The target is the arginine transport ATP-binding protein ArtM from Promicromonosporaceae.

Target sequence: MNALVEVTAASRTHGTVQVLAPTSLCLGAGQGAAVVGANGAGKSTLLRLVAGTDTPTAGTVTVLGLAAVDARLRRRTQVSRLLGAAPTYPDLTVAEHLRLVEVAWGGHHPGPGVDEALAGAHLERVRDQYPGELSSGESQLFALALTLYRPAALVLLDEPEQRLDAVWRDVARRLVLAALDRGRTVLAATHDPGLRDALADRGPVVELAAPAR

Starting minibinder sequence: ESERIRFRINKEKLPDEPLPIPSPDGYLAIIFVDDNVVVFAVKYEGKLYIARADADDDGEAELDLDSDEYPPEVREAIKEAIKRSPVFDAIAR

Predicted complex (target, then binder):
Amino acid sequence: MNALVEVTAASRTHGTVQVLAPTSLCLGAGQGAAVVGANGAGKSTLLRLVAGTDTPTAGTVTVLGLAAVDARLRRRTQVSRLLGAAPTYPDLTVAEHLRLVEVAWGGHHPGPGVDEALAGAHLERVRDQYPGELSSGESQLFALALTLYRPAALVLLDEPEQRLDAVWRDVARRLVLAALDRGRTVLAATHDPGLRDALADRGPVVELAAPAR
Amino acid sequence: ESERIRFRINKEKLPDEPLPIPSPDGYLAIIFVDDNVVVFAVKYEGKLYIARADADDDGEAELDLDSDEYPPEVREAIKEAIKRSPVFDAIAR
């Protein structure tokens, strides 16, 4: 099995407060996995451990064959993440952000070009707008589209559906499924039952237990 | 005509996020794609200029900024960003 993500009994504690109970998951190439649980169960913490921006208190997290903290530095082109606010540049238009990704990756895209990516995210009408000019729904879809536009094999998403109404949640779900259909691997923390169910057809559902007191 | 700019990426200081570096026009971004690839994006007079540098295992990189492709203002902005950012080290020559 060629696992891209292996989490083995990983937990996280700040002082005496456990914020993530021991959790295990194995995510193979081309799989999708949903991380579910109540607010405060540690979904964002698990994603930060996999992203290598935090270190487990116990257990191990391996990403792309390396400890996650090492993969963050040595496998950056193979991991794309939306963990909180997307990094955007206020003086670049929506379309210019996507073009910047194209150049940064040497012009190789296994997925759609800029125009197709914008159409899939329902952003074609705002292609020449700046991030500060977008509605909140447009801003969230832009963040998701930009994250997915990087052709990384592994994608980490923390509540990509947040702040979206039902119509926009369908768009976000379809974007994630399109990435999986192209053979990418997706780990997503989600409260959206539609996204959870779509990912459950593609790999495991990881339900986080409430952390011990 | 080409202007070659040599620098080193300090791989121990790589940020998780792109580092915006102020320019007189406010249009420069530095993006670390990985530990061996950095991209400079400069928007000048409504046009986006992008320069990519690939580093070796020691972090040493070179930009070749063709004057036909990059206005002097853009080249100076990139040089100043390299000089000012703590993630880049000078290469002794």

All structures and changes in binding described here are computational predictions, and none has been confirmed by measurement.

The first candidate is L48M+R52M, both in the binder's fifth strand. In the starting design, which serves as the parent, Leu48 rests against target Glu96 and Arg52 hydrogen-bonds to the backbone of target Ala104. Introduce the pair and what you get is a predicted decline in binding. Met48 shifts to target Leu92, and Met52 cannot make the hydrogen bond. Binder Ile50 also loses target Leu100, and binder Lys43 loses its bond to target Tyr130. These losses may outweigh the new packing on target Pro87 and Pro90. The parent is kept.

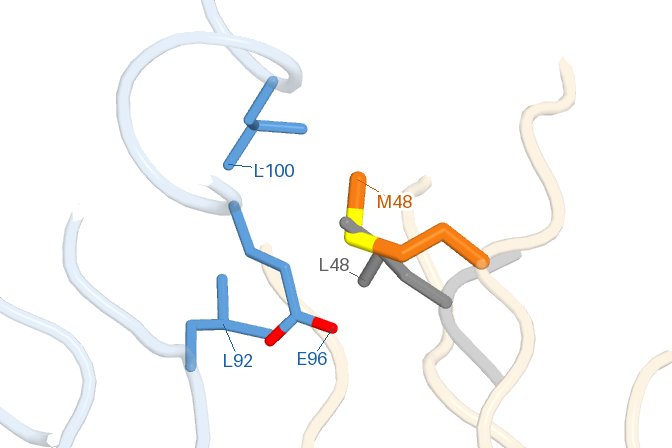
L48M near target Leu92, Glu96 and Leu100, with the old side chain gray, the new one orange and target residues blue. In every panel, a dashed line is a polar contact in that particular model; the text counts only contacts that most of the models share.

Next comes D34E+A41R. Asp34, in the third strand, lies against target Arg76 and Thr77, while Ala41, in the fourth, touches target Leu100. The combination appears to have little effect on predicted binding. Arg41 packs against target Tyr89, Leu92 and Leu100 and forms a salt bridge with Asp91, but Glu34 retains only Thr77. A gain may be offsetting a loss, and the parent stays.

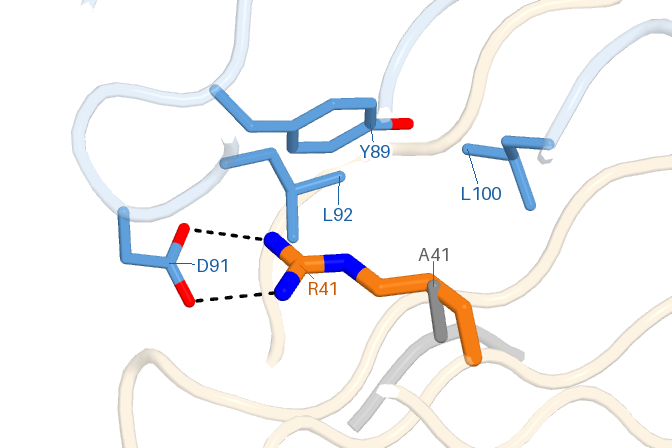
A41R with target Tyr89, Asp91, Leu92 and Leu100.

F32H+R52L alters two residues that hydrogen-bond to the target: Phe32, through its backbone to Arg76, and Arg52, to Ala104. With these mutations introduced, computed affinity holds steady. Both bonds disappear, but Leu52 settles against target Val103, and binder Leu14, Asp16 and Ile31 pick up contacts that may compensate. Neither mutation is retained.

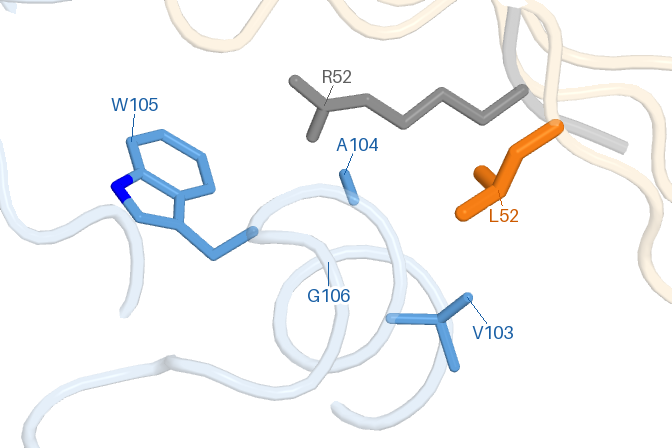
R52L with target Val103, Ala104, Trp105 and Gly106.

Y27R+D34E changes both ends of the third strand, where Tyr27 leans on target Asp91 and Asp34 on target Arg76 and Thr77. Under this pair, predicted affinity stays about level. Arg27 forms a salt bridge with Asp91 and Glu34 a hydrogen bond with Thr77, while binder Arg52 loses its bond to the target. Exposed polar groups must give up water to pair, which may limit their benefit. The parent is unchanged.

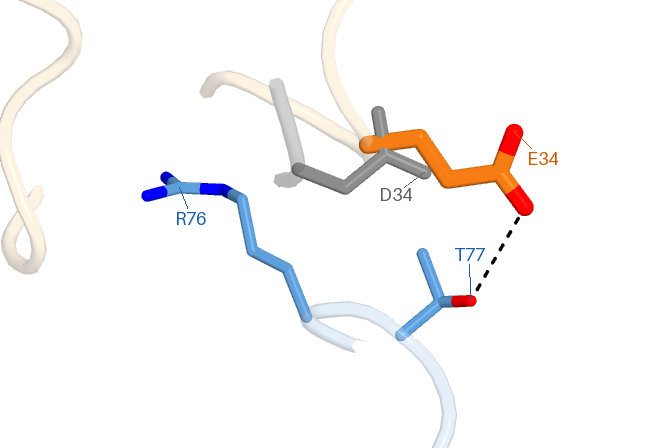
D34E with target Arg76 and Thr77.

L48Y+R52Y places aromatic rings where Leu48 meets target Glu96 and Arg52 meets target Ala104. Introduce them and the result is weaker predicted binding. Tyr48 hydrogen-bonds to Glu96 and reaches target Leu92, but Tyr52 only grazes target Gly106. Binder Lys43 loses Leu92 and Tyr130, and binder Ile50 again loses Leu100, so the new ring at 48 may gain contacts at its neighbors' expense. The candidate is dropped.

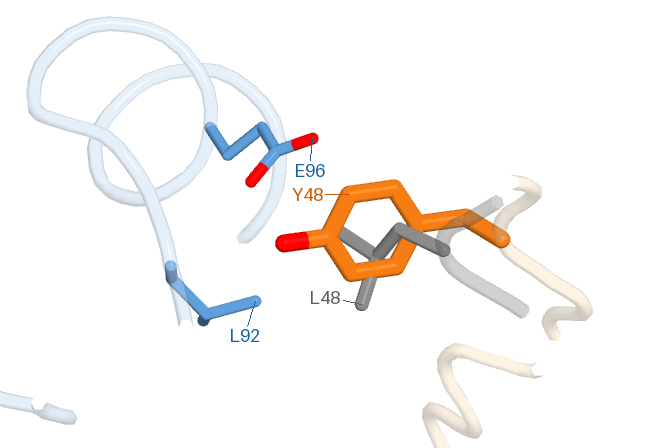
L48Y with target Leu92 and Glu96.

D34L+K43Q removes two charges. Asp34 touches target Arg76 and Thr77. Lys43, in the fourth strand, forms a salt bridge with target Glu96, packs on Leu92, and hydrogen-bonds to Tyr130 and the Asp91 backbone. The pair appears to impair binding in the model. Gln43 keeps the backbone bond and Leu92 but loses Glu96 and Tyr130, while Leu34 touches only Thr77. Losing the charge pair is a plausible cause, though Leu34 may share responsibility. The parent stands.

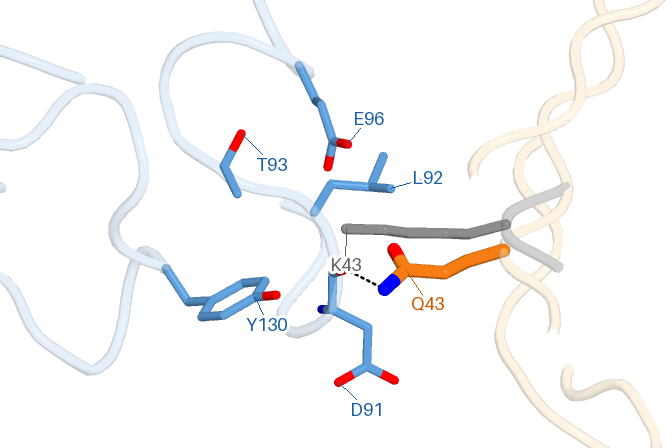
K43Q with target Asp91, Leu92, Glu96 and Tyr130.

E1M+L19I changes the binder's N-terminal residue and one in its second strand, neither in lasting contact with the target. With these introduced, predicted affinity is essentially unchanged. The replacements do not engage the target either, which probably explains the result, and they are not kept.

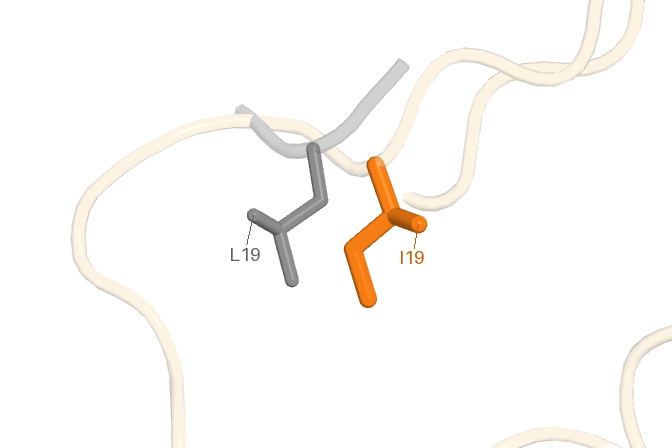
L19I, with no target residue close enough to draw.

Y27V+D34S shortens the side chains that touch target Asp91 and the target's Arg76 and Thr77, respectively. Under these mutations, computed affinity holds steady. Val27 leaves the interface and Ser34 barely reaches its neighbors, suggesting that the original contacts contribute little. The parent continues.

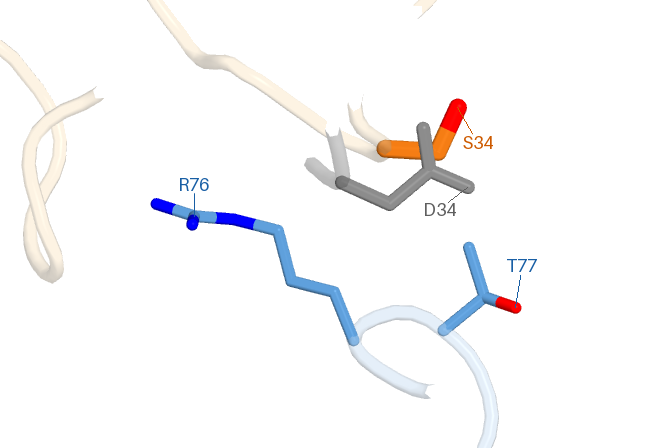
D34S with target Arg76 and Thr77.

In A41T+R52L, the residues replaced are Ala41, against target Leu100, and Arg52, bonded to target Ala104. Introduce both and what you get is a large predicted decline in binding. Thr41 still touches Leu100, while Leu52 only brushes target Val103. Because R52L was tolerated alongside F32H, suspicion falls on the branched, polar threonine or on this particular pairing, but the contacts do not explain so large a drop. The candidate is discarded.

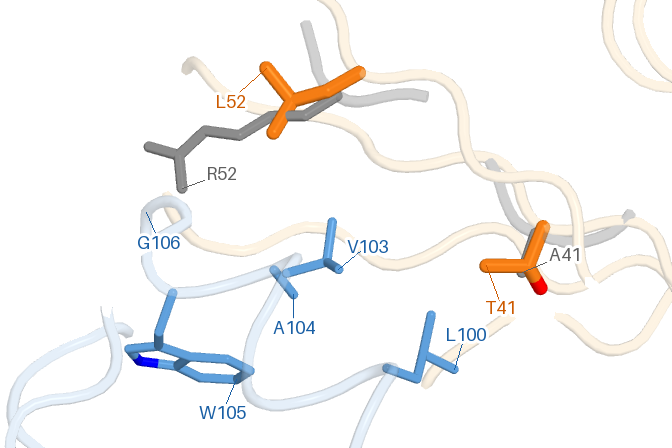
R52L and A41T with target Leu100, Val103, Ala104 and Trp105.

Y27N+R52A replaces the ring beside target Asp91 and the arginine that reaches target Ala104. It appears to weaken modelled binding. Asn27 touches target Pro90 and Asp91, but Ala52 contacts nothing. Position 27 has tolerated other changes, so the likelier cause is removing the bond at 52 with no packing to replace it. The parent remains.

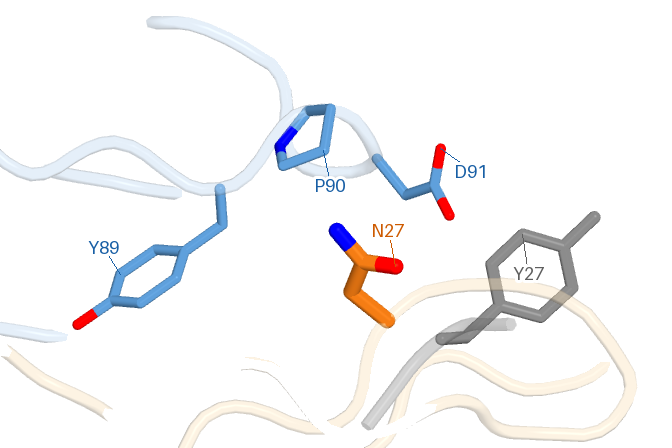
Y27N with target Tyr89, Pro90 and Asp91.

L48F+I50L changes neighbors on the fifth strand: Leu48, against target Glu96, and Ile50, against Leu100 and Val103 in the same target helix. With the pair introduced, predicted affinity falls. Phe48 adds target Leu92, but Leu50 holds only Val103. All three candidates altering Leu48 have lost the contact between position 50 and Leu100, which suggests that this hydrophobic fit matters and is easily disturbed. Neither change is kept.

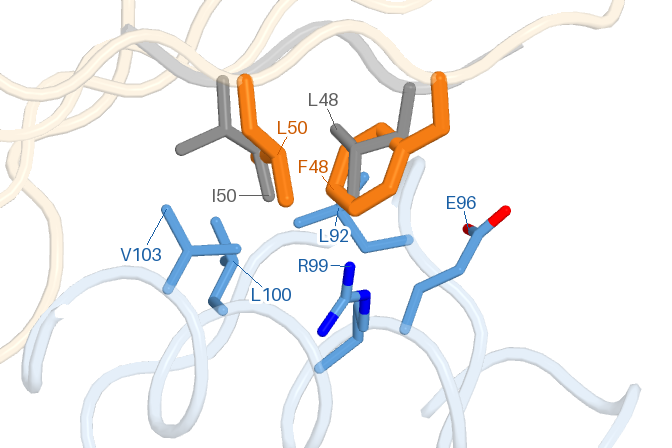
L48F and I50L with target Leu92, Glu96, Leu100 and Val103.

D16Q+R52W replaces a loop aspartate, salt-bridged to target Arg72, and the arginine bonded to target Ala104. Under these mutations, computed affinity goes down. Gln16 keeps a neutral hydrogen bond to Arg72, and Trp52 rests on target Gly106. Either the lost charge pair or a poor fit of the bulky ring could be responsible. The parent is retained.

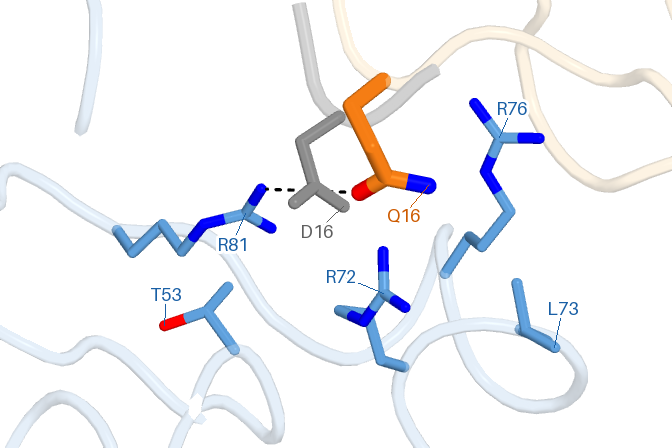
D16Q with target Arg72, Leu73, Arg76 and Arg81.

F32M+R52M revisits the binder residues that hydrogen-bond to target Arg76 and Ala104. Introduce the two methionines and predicted binding shows no real shift. Met32 has no persistent contact, while Met52 packs on target Val103. As with F32H+R52L, a firm contact with Val103 may stand in for the arginine's bond. The parent carries on.

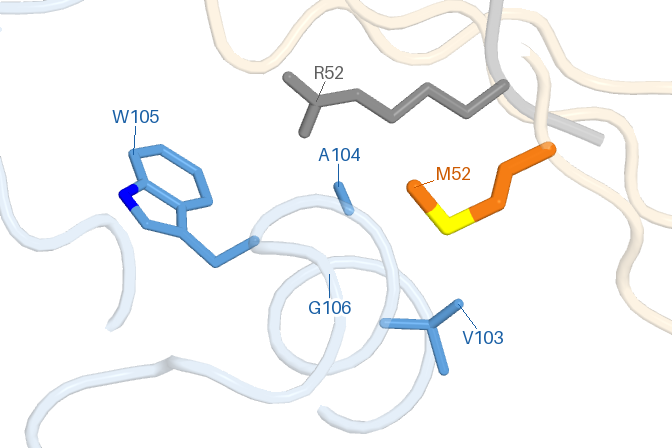
R52M with target Val103, Ala104, Trp105 and Gly106.

D16R+V33F reverses the charge facing target Arg72 and enlarges the third-strand valine that touches target Ala104. It appears to have little effect on computed binding. Arg16 lies against Arg72 despite their like charges, and Phe33 extends to target Trp105. Either the added packing offsets the repulsion or the original salt bridge matters little. The mutations are not adopted.

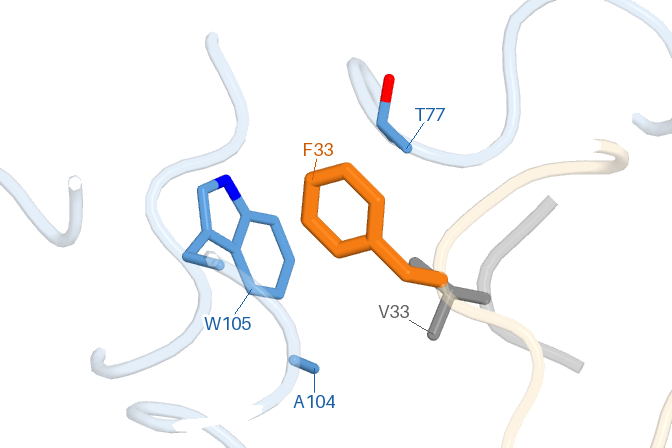
V33F with target Thr77, Ala104 and Trp105.

K13G+A29Y changes a loop lysine with no stable target contact and a third-strand alanine that touches target Tyr89. With these introduced, predicted affinity rises. Tyr29 packs on Tyr89 and on target Asp91, to which it also hydrogen-bonds. Binder Tyr27 gains a backbone hydrogen bond with Asp91, and binder Asp16 a salt bridge with target Arg76. The ring probably fills space that alanine left empty, although Gly13, which touches no target residue, may help by letting its loop adjust. This candidate becomes the parent.

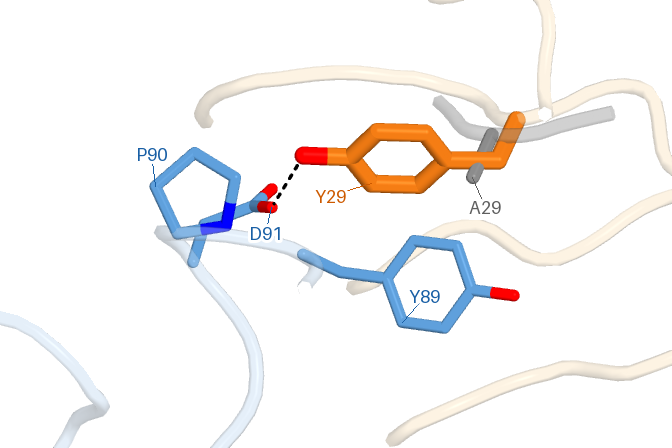
A29Y with target Tyr89, Pro90 and Asp91.

L14E+D34N is built on that new parent, where loop residue Leu14 grazes target Arg76 and Asp34 lies against Arg76 and Thr77. Under the pair, modelled affinity goes down. Glu14 forms a salt bridge with Arg76, while Asn34 keeps only Thr77. The contacts offer no clear explanation, since other candidates lost the contact between position 34 and Arg76 without penalty. The parent is kept.

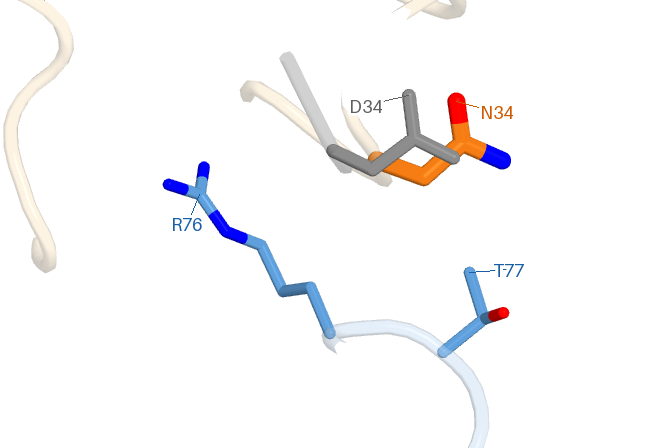
D34N with target Arg76 and Thr77.

F32P+A41R replaces Phe32, which in this parent scarcely reaches target Arg76, and Ala41, which touches target Leu100. Introduce them and what you get is a predicted improvement in binding. Pro32 remains marginal to the interface. Arg41 packs on target Leu92 and Leu100 and forms a salt bridge with Asp91, while binder Tyr27 and Tyr29 lose their hydrogen bonds to that aspartate. Arginine seems well suited here, with a hydrocarbon stem for the leucines and a charged tip for the acid. However, A41R brought no gain alongside D34E, so Pro32 or the new parent may contribute. Both mutations are carried forward.

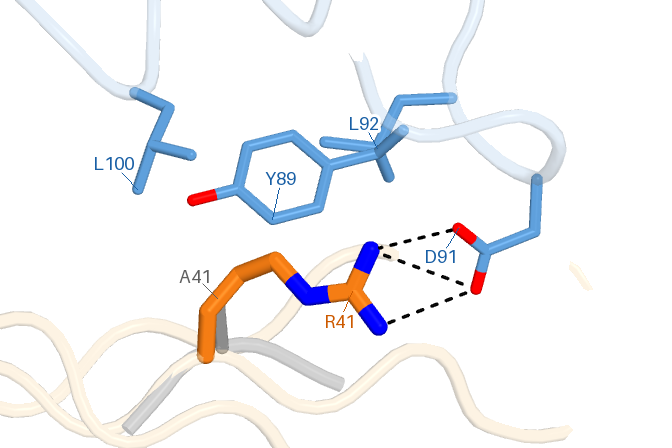
A41R with target Tyr89, Asp91, Leu92 and Leu100.

L14F+D34V puts hydrophobic replacements at Leu14, just within reach of target Arg76, and Asp34, now touching only target Thr77. It appears to impair predicted binding. Val34 keeps Thr77, but Phe14 makes no lasting contact, and neighboring binder Pro15 loses its backbone hydrogen bond to Arg76. A disturbed loop is a possible cause, though the valine cannot be cleared. The parent stands.

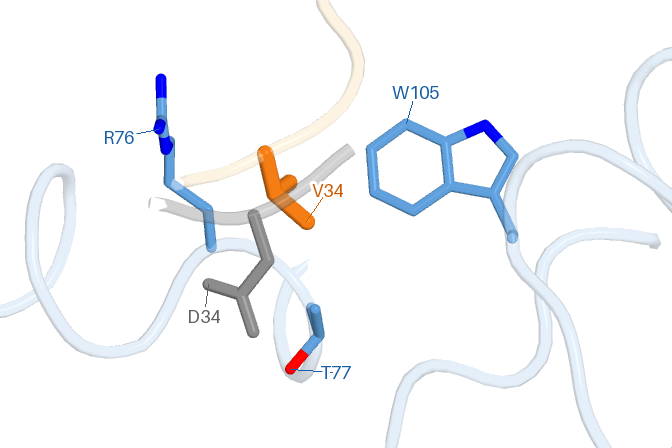
D34V with target Arg76, Thr77 and Trp105.

The best design overall is K13G+A29Y+F32P+A41R. It is predicted to bind far better than the starting design, and its interface is modelled with confidence.

Final sequence: ESERIRFRINKEGLPDEPLPIPSPDGYLYIIPVDDNVVVFRVKYEGKLYIARADADDDGEAELDLDSDEYPPEVREAIKEAIKRSPVFDAIAR

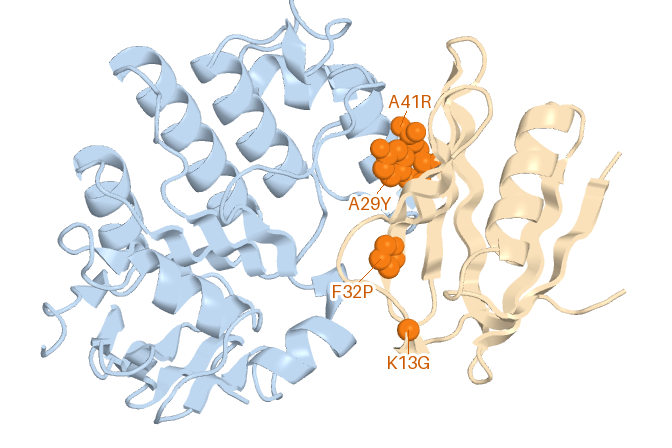
The final complex, with the target pale blue, the binder pale orange and side chains that differ from the start shown as orange spheres.

The predictions favor a binder that covers the target's hydrophobic helical patch and pairs with the acids beside it. Binder Ile31, Val33, Val39 and Ile50 supply nonpolar packing across target Leu100, Val103 and Ala104, with Leu48 next to Leu92 and Glu96. The target loop bearing Tyr89 and Asp91 is best met by tyrosine at binder position 29 and a long, positive arginine at 41, while Lys43 pairs with target Glu96 and bonds to the Asp91 backbone. Position 52 favors arginine for its bond to the Ala104 backbone, with leucine or methionine tolerated when they pack on Val103. At the other edge, the backbone of binder Pro15 holds target Arg76, and Asp16 pairs with Arg72, though that charge seems less essential.

Since mutations were tested in pairs, the cautions are inferences. The predictions argue against threonine at 41, neutralizing Lys43, reshaping Leu48 and Ile50, and alanine or aromatic rings at 52. They also discourage replacing Leu14 together with Asp34. Extra salt bridges from positions 14 and 27 brought no predicted gain, so a new polar contact appears most useful when the same side chain also packs well against the target.